# Mutational analysis of a minibinder against a Vagococcus MmcQ/YjbR family DNA-binding protein

Target sequence: MQVLINYGQSLPYAKVYHREDWDVYYFDIFGKMFGLLSPLASQDTTLSLKNTPEQNEEWRELYPDDIIPGFHLNKKHWNTIAIANETITEELLCQLIKISYSLVCQNLKKEQKQLIAKVTEDE

Starting minibinder sequence: NNLNEAEFREFAKSFLIGAVSSKQDGIPVDEAASVDAIRRAGEAVSSELVESRIKQLREILNN

The predicted pose of the binder on its target:
């Protein structure tokens, strides 16, 4: 769980912080949400992330017991992943976090995109 | 419907997450309908909790 928080925080200009009102770790890029991680206080720990509709369907087909369309989220673009059972590895979850970040970044303002591009040019 | 506090918190969280993603994607969100949905879901929980979630909804939609 800390690995996921640390990874999200490592992305250029990203902030990951606990929201007490929702009891989640909120993944934030310039005020836009790219992920939500429920705390480990319950056995129902989940990670919600953005992906393309096609990828979201493929992941649900691969992990039908662990990945569902987001509840009240745009179900084409968001999945909710059960992570407490560790069926889906932290390495894969980090890859999905990066994809979500990148997709949300596409909708940023020009100046914000330029700031990120400068930092990420060497990756 | 007749959600307890824990169920309402999960409903409101998911609902507000949906509002954030819709706003980000430029999808129109009907504020009045959304407020009504939150109030209906919270009929069995404290008004302070319900109103705090409605406040968040309005902040999301008015950015």
């Amino acid at each position: 769980m800390q690995v996921l928080i640390n990874y999200g925080q490592s992305l250029p200009y990203a902030k990951v912080y606990h929201r007490e009102d929702w009891d989640v770790y909120y993944f934030d890029i310039f005020g836009k949400m790219f992920g939500l991680l429920s705390p480990l206080a319950s056995q129902d720990t989940t990670l919600s992330l953005k992906n393309t509709p096609e990828q979201n369907e493929e992941w649900r087909e691969l992990y039908p017991d662990d990945i569902i369309p987001g509840f009240h989220l745009n179900k084409k673009h968001w999945n909710t992943i059960a992570i407490a059972n560790e069926t889906i590895t932290e390495e894969l979850l980090c890859q999905l976090i990066k994809i979500s970040y990148s997709l949300v970044c596409q909708n940023l303002k020009k100046e914000q995109k330029q700031l990120i591009a400068k930092v990420t040019e060497d990756e | 419907n007749n959600l307890n506090e824990a169920e309402f918190r999960e409903f409101a969280k998911s609902f507000l997450i949906g509002a954030v993603s819709s706003k980000q994607d430029g999808i129109p969100v009907d504020e009045a309908a959304s407020v009504d949905a939150i109030r209906r879901a919270g009929e069995a929980v404290s008004s302070e909790l319900v109103e705090s979630r409605i406040k968040q909804l309005r902040e999301i939609l008015n950015n």

All structures and binding outcomes reported here were computed by a prediction model, and none was measured experimentally.

## Candidate 1: S22H

Per the model, S22H probably left recognition of the target intact. Binder S22, in helix 1, had no stable contact, whereas histidine packed against target N74, which also gained a hydrogen bond from binder D25. These additions brought no evident advantage, and the starting design remained the parent sequence.

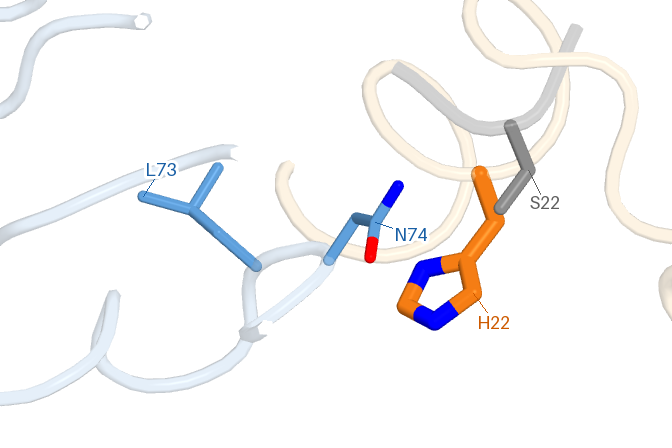
S22H beside target L73 and N74, with the old side chain in gray, the new one in orange and target residues in blue. Here and below, any dashes link polar atoms that lie close in one sampled model; the text counts only contacts that most of the models share.

## Candidate 2: G18S

If tested, G18S would be expected to come out level with the parent sequence. Glycine and serine both only grazed target H72, suggesting room for a small side chain here but little for it to do. The mutation was not kept.

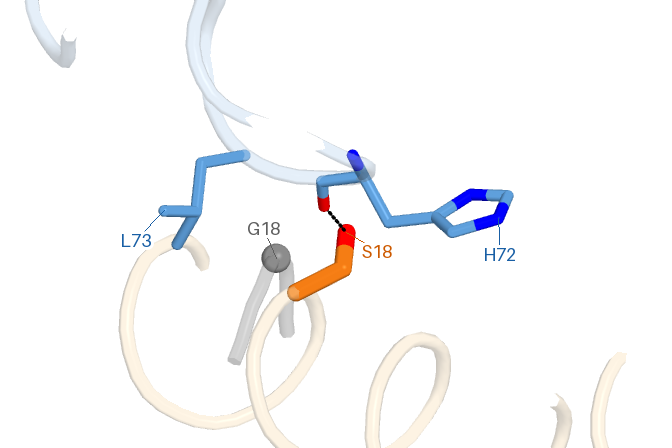
G18S with target H72 and L73.

## Candidate 3: Q24F + Q56H

The model estimated that Q24F + Q56H diminished binding, and both were discarded. Binder Q24 had packed against target K32 and M33 and hydrogen-bonded to the M33 backbone, while Q56, in helix 3, had bonded to target D21. The candidate could not be placed reliably. Phenylalanine cannot form the bond to M33, a possible cause, although neither mutation was isolated.

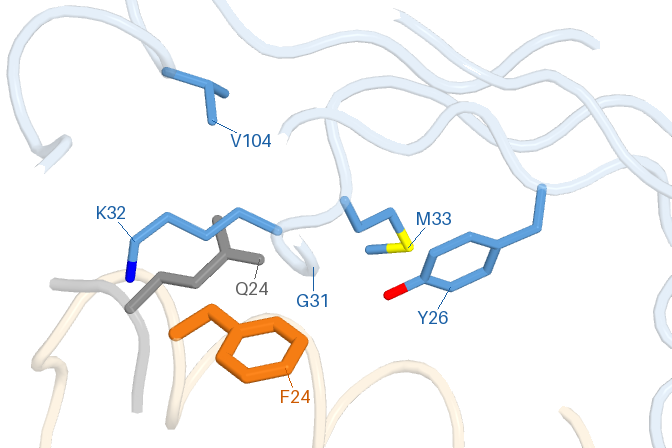
Q24F with target Y26, G31, K32, M33 and V104.

## Candidate 4: L16D

The predicted binding of L16D was weaker than that of the parent sequence, which was retained. Binder L16 had rested against target W22, and with aspartate no dependable binding position emerged. A short, charged side chain is presumably a poor substitute for leucine against an aromatic ring.

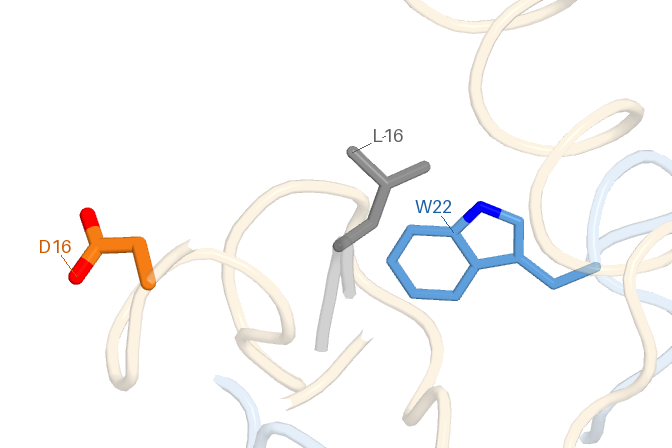
L16D, overlaid on the earlier design's pose, with target W22.

## Candidate 5: S14A + Q56D

With S14A + Q56D, predicted affinity was maintained, and neither was adopted. Alanine packed against target H72 as serine had, while aspartate lost the hydrogen bond to target D21. Binder V20 also shifted from target M33 to W22. Neither the serine hydroxyl nor the bond to D21 appeared essential.

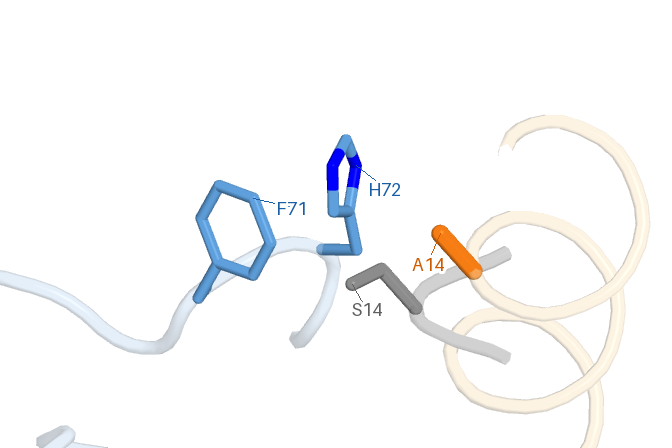
S14A with target F71 and H72.

## Candidate 6: G18D

G18D was predicted to preserve affinity. A glancing contact with target H72 became a hydrogen bond between the two backbones, and binder V20 and D25 gained contacts with target W22 and N74, respectively. The backbone bond did not involve the carboxylate, which may explain why aspartate offered no advantage. The parent sequence stood.

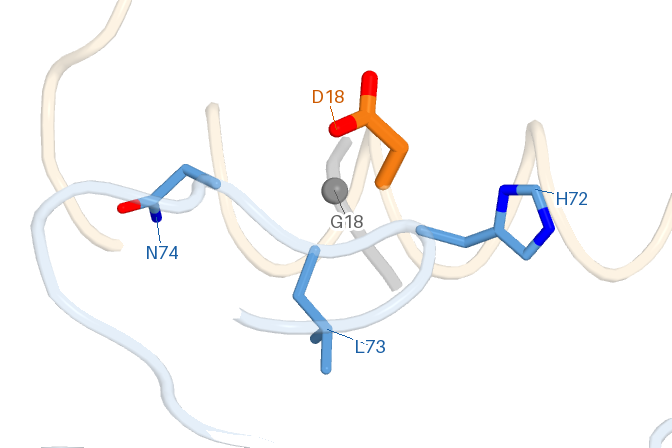
G18D with target H72, L73 and N74.

## Candidate 7: F11L + Q24K

Per the model, F11L + Q24K probably impaired recognition, and the pair was dropped. No reliable complex was obtained. Binder F11 had lacked a stable target contact, so suspicion fell on Q24K, which replaced the amide bonded to target M33 with a positive charge near target K32. A contribution from F11L could not be excluded.

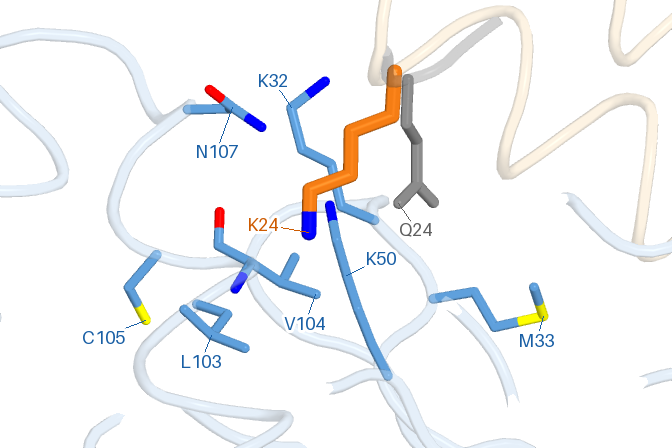
Q24K, overlaid on the earlier design's pose, with target K32, M33, K50, L103, V104, C105 and N107.

## Candidate 8: Q56S

In a test, Q56S would be expected to match the parent sequence. The shorter serine gave up the hydrogen bond to target D21, again suggesting that this bond was dispensable and pointing to Q24F as the likelier liability in candidate 3. It was not carried forward.

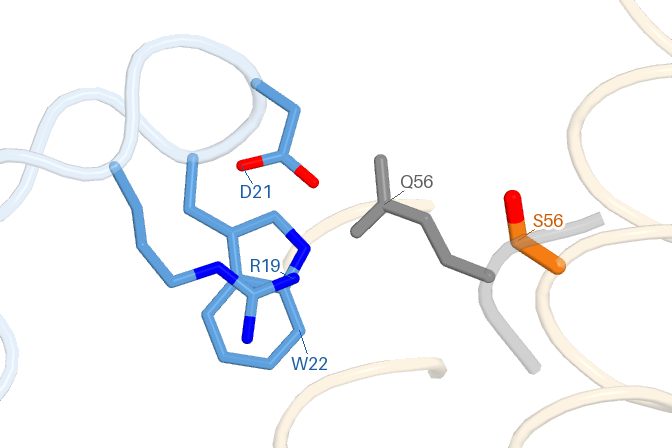
Q56S with target R19, D21 and W22.

## Candidate 9: F11H

The model estimated that F11H did not change binding. Neither ring engaged the target consistently, so this helix 1 position seemed peripheral to the interface. The parent sequence was kept.

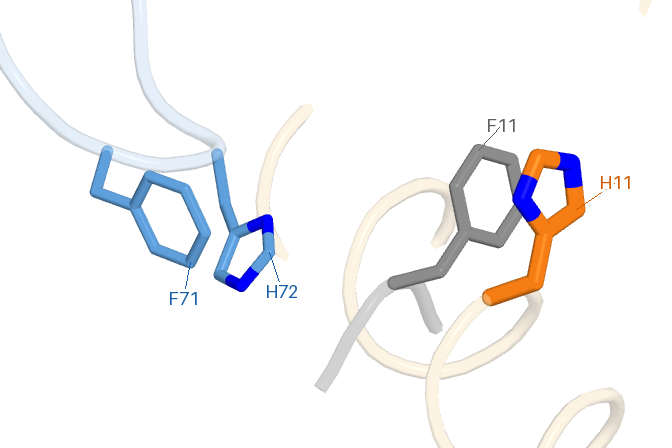
F11H with target F71 and H72.

## Candidate 10: V20M

The computed binding of V20M was on par with that of the parent sequence, which stayed in place. Valine had packed against target M33, whereas methionine lay against target W22, with which binder L16 lost contact. Binder I17 reached target H72, and binder S21 bonded to target N74. The gains and losses may have offset each other.

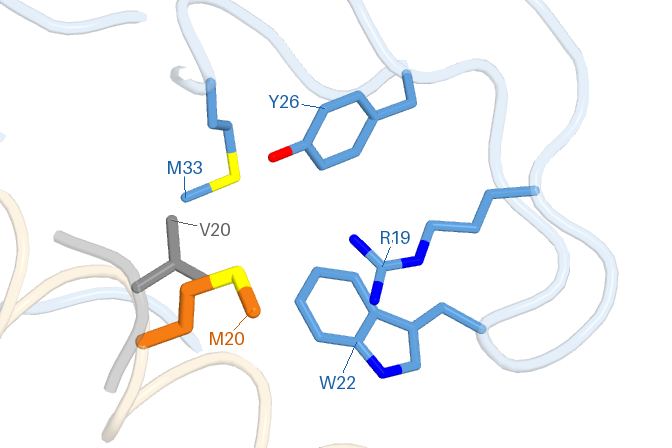
V20M with target R19, W22, Y26 and M33.

## Candidate 11: I17L + V20L

With I17L + V20L, predicted affinity improved, and this became the parent sequence. L17 kept the isoleucine's contacts with target W22, L36 and L73 and added H72. L20 kept target M33 while reaching W22 and Y26, and binder S21 and D25 gained hydrogen bonds to target N74. Leucine branches farther from the backbone than isoleucine or valine and plausibly fitted this hydrophobic surface better, although the credit could not be divided between the mutations.

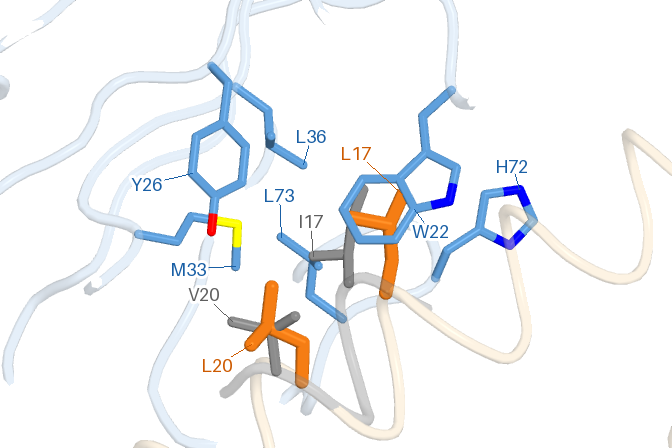
I17L + V20L with target W22, Y26, M33, L36, H72 and L73.

## Candidate 12: S22H

On the new parent sequence, S22H was predicted to enhance affinity and was adopted. Histidine packed against target N74, which serine had only brushed, while binder S21 lost its backbone hydrogen bond and I27 its packing with that residue. The same histidine contact had brought no gain in candidate 1, so the benefit apparently depended on the leucines, in a way the contacts did not explain.

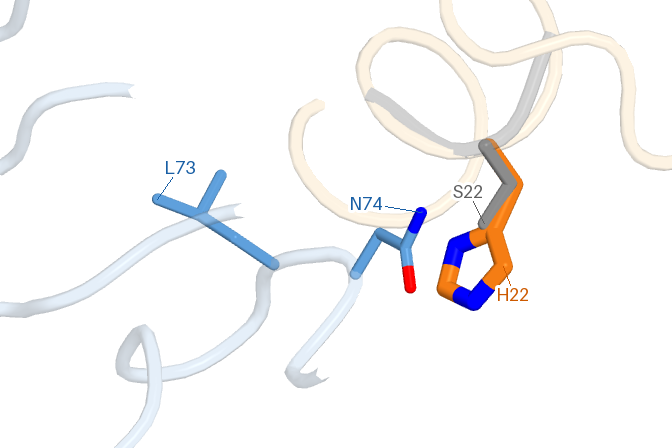
S22H with target L73 and N74.

## Candidate 13: L17Q

Per the model, L17Q probably left recognition intact. Glutamine still packed against target W22 and L36 but not L73, and binder Q56 lost its bond to target D21. A polar side chain of similar size could apparently fill much of this site, but leucine was retained.

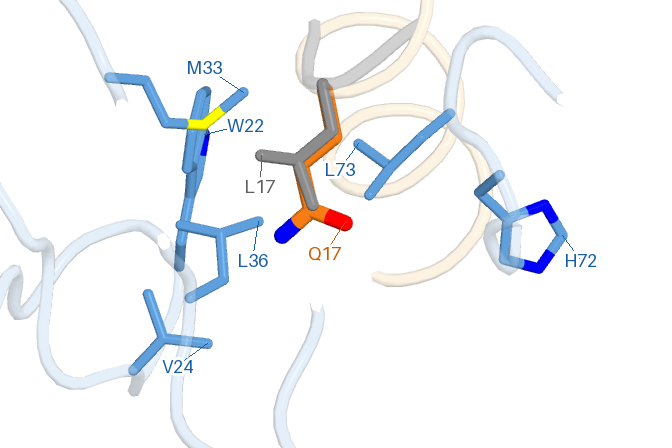
L17Q with target W22, V24, M33, L36, H72 and L73.

## Candidate 14: F15V

If tested, F15V would be expected to come out ahead of the parent sequence, which it replaced. Neither residue at this helix 1 position made a stable target contact, and binder S14 lost a hydrogen bond to target H72. The contacts therefore did not account for the gain, which may have arisen within the binder.

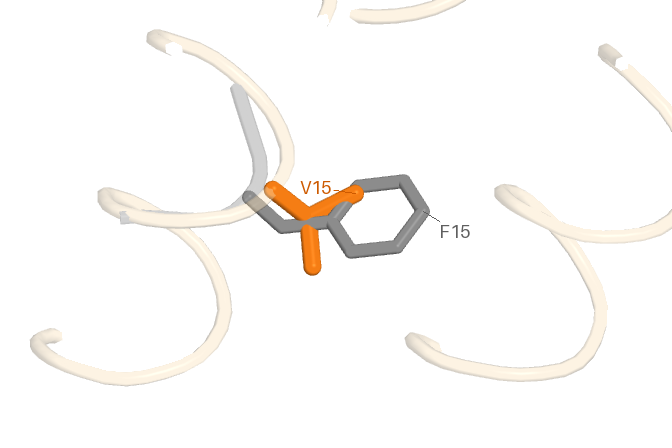
F15V, with no target residue close enough to be drawn.

## Candidate 15: S14Y + Q24W

The model estimated that S14Y + Q24W greatly diminished binding, and both were rejected. Tyrosine added target F71 to the existing H72 contact, but tryptophan held only target K32, forfeiting the packing and hydrogen bond to M33. Binder L17 also lost target L73. The loss at M33 was a plausible cause, though either bulky ring could have disturbed the fit.

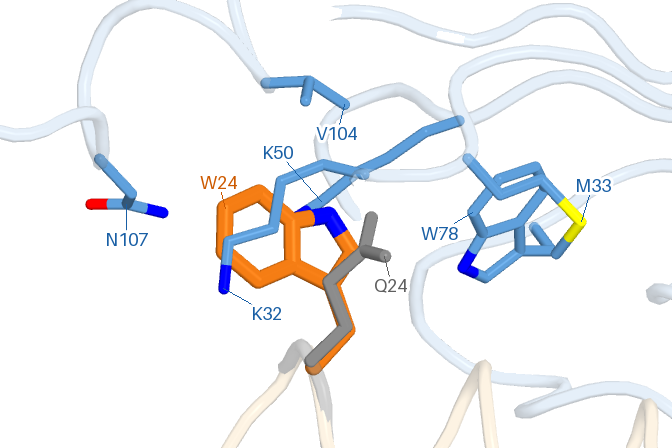
Q24W with target K32, M33, K50, W78, V104 and N107.

## Candidate 16: R9E + Q24E

The predicted binding of R9E + Q24E was far weaker than that of the parent sequence, which was kept. Binder position 9 had no stable contact before or after. E24 merely skimmed target G31, K32, M33 and N107, and binder D25 lost its hydrogen bond to target W78. Glutamate resembles glutamine in shape but cannot donate a side-chain hydrogen bond, which may explain the lost bond to M33. The charge reversal at position 9 could also have contributed.

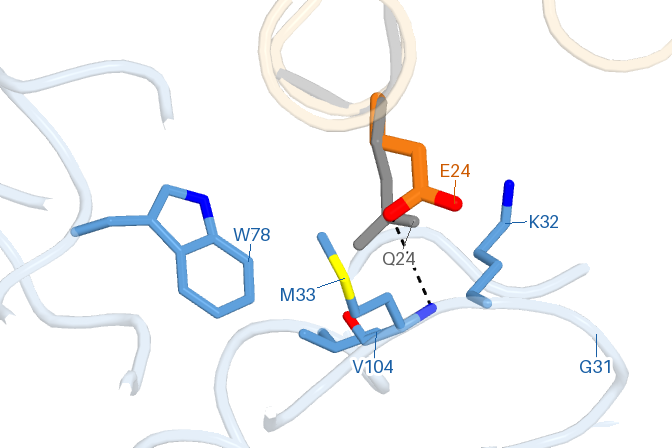
Q24E with target G31, K32, M33, W78 and V104.

## Candidate 17: E10A + K13E

With E10A + K13E, predicted affinity worsened sharply, and the pair was discarded. Binder position 10 never engaged the target stably. E13 still packed against target W22 but lacked the lysine's hydrogen bond to its backbone, and binder L17 lost target L73. A negative charge near target D21 and D23 may also have been unfavorable, making K13E the likelier, though unisolated, cause.

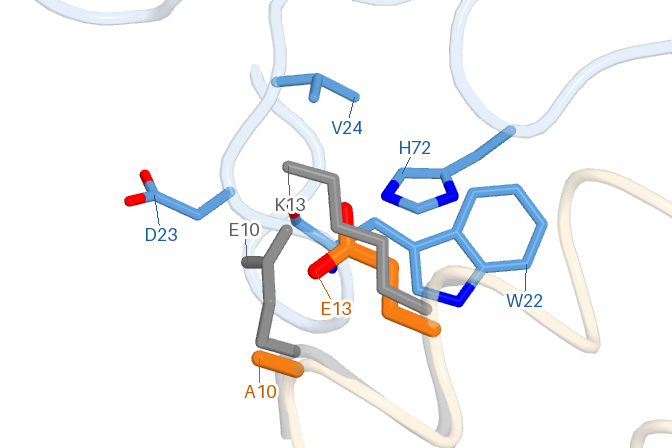
E10A + K13E with target W22, D23, V24 and H72.

## Candidate 18: I27Y

I27Y was predicted to enhance affinity and was adopted. In the loop after helix 1, isoleucine had made only marginal contact with target N74. Tyrosine both packed against and hydrogen-bonded to target H77, suggesting that a long, polar aromatic side chain suited this exposed histidine.

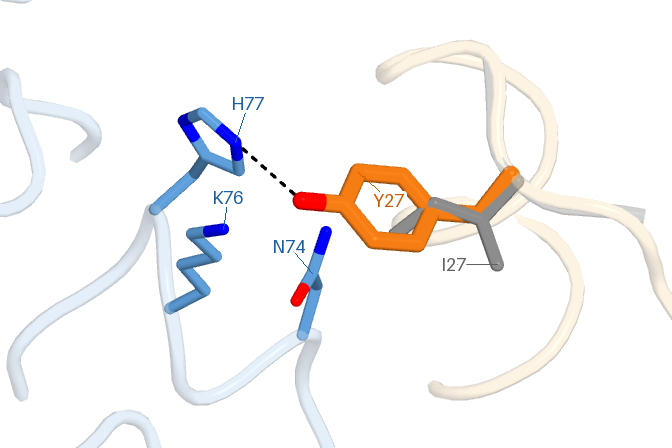
I27Y with target N74, K76 and H77.

## The final design and the preferences of the target

The best design combined F15V, I17L, L20 from the V20L mutation, S22H and I27Y. Its interface was modelled confidently, and it was predicted to bind far better than the starting design.

Final sequence: NNLNEAEFREFAKSVLLGALSHKQDGYPVDEAASVDAIRRAGEAVSSELVESRIKQLREILNN

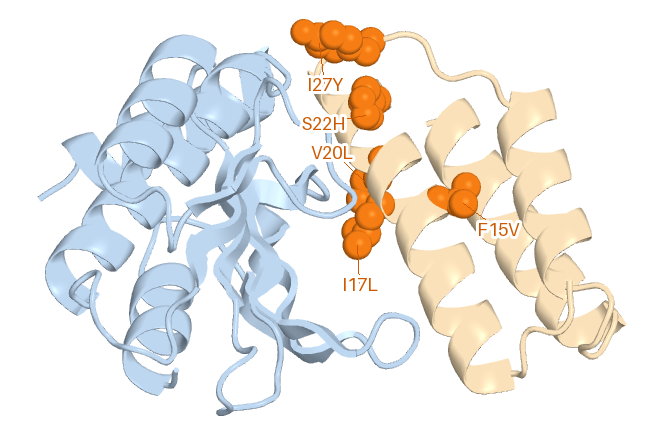
The final complex, with the target in pale blue, the binder in pale orange and side chains differing from the start as orange spheres.

The predictions favored an interface carried by helix 1, with binder L16, L17 and L20 covering target W22 and, between them, Y26, M33, L36, H72 and L73. Leucines at 17 and 20 were favored as a pair, although glutamine was tolerated at 17. Aspartate at 16 was disfavored.

Around this core, the predictions favored keeping binder K13 and Q24, which hydrogen-bonded to the backbones of target W22 and M33. Every candidate that altered either fared worse, though always alongside another mutation, so glutamate at 13 and aromatic or charged residues at 24 appeared best avoided. Binder S21 and D25 engaged target N74 and W78, and D25 formed a salt bridge with target K50, but neither position was varied.

At the margin, the predictions favored tyrosine at binder position 27 against target H77, histidine at 22 against target N74 once the leucines were present, and valine at 15 for reasons that remained unclear. Binder positions 11, 18 and 56 each tolerated substitution without benefit, as did position 14 with alanine.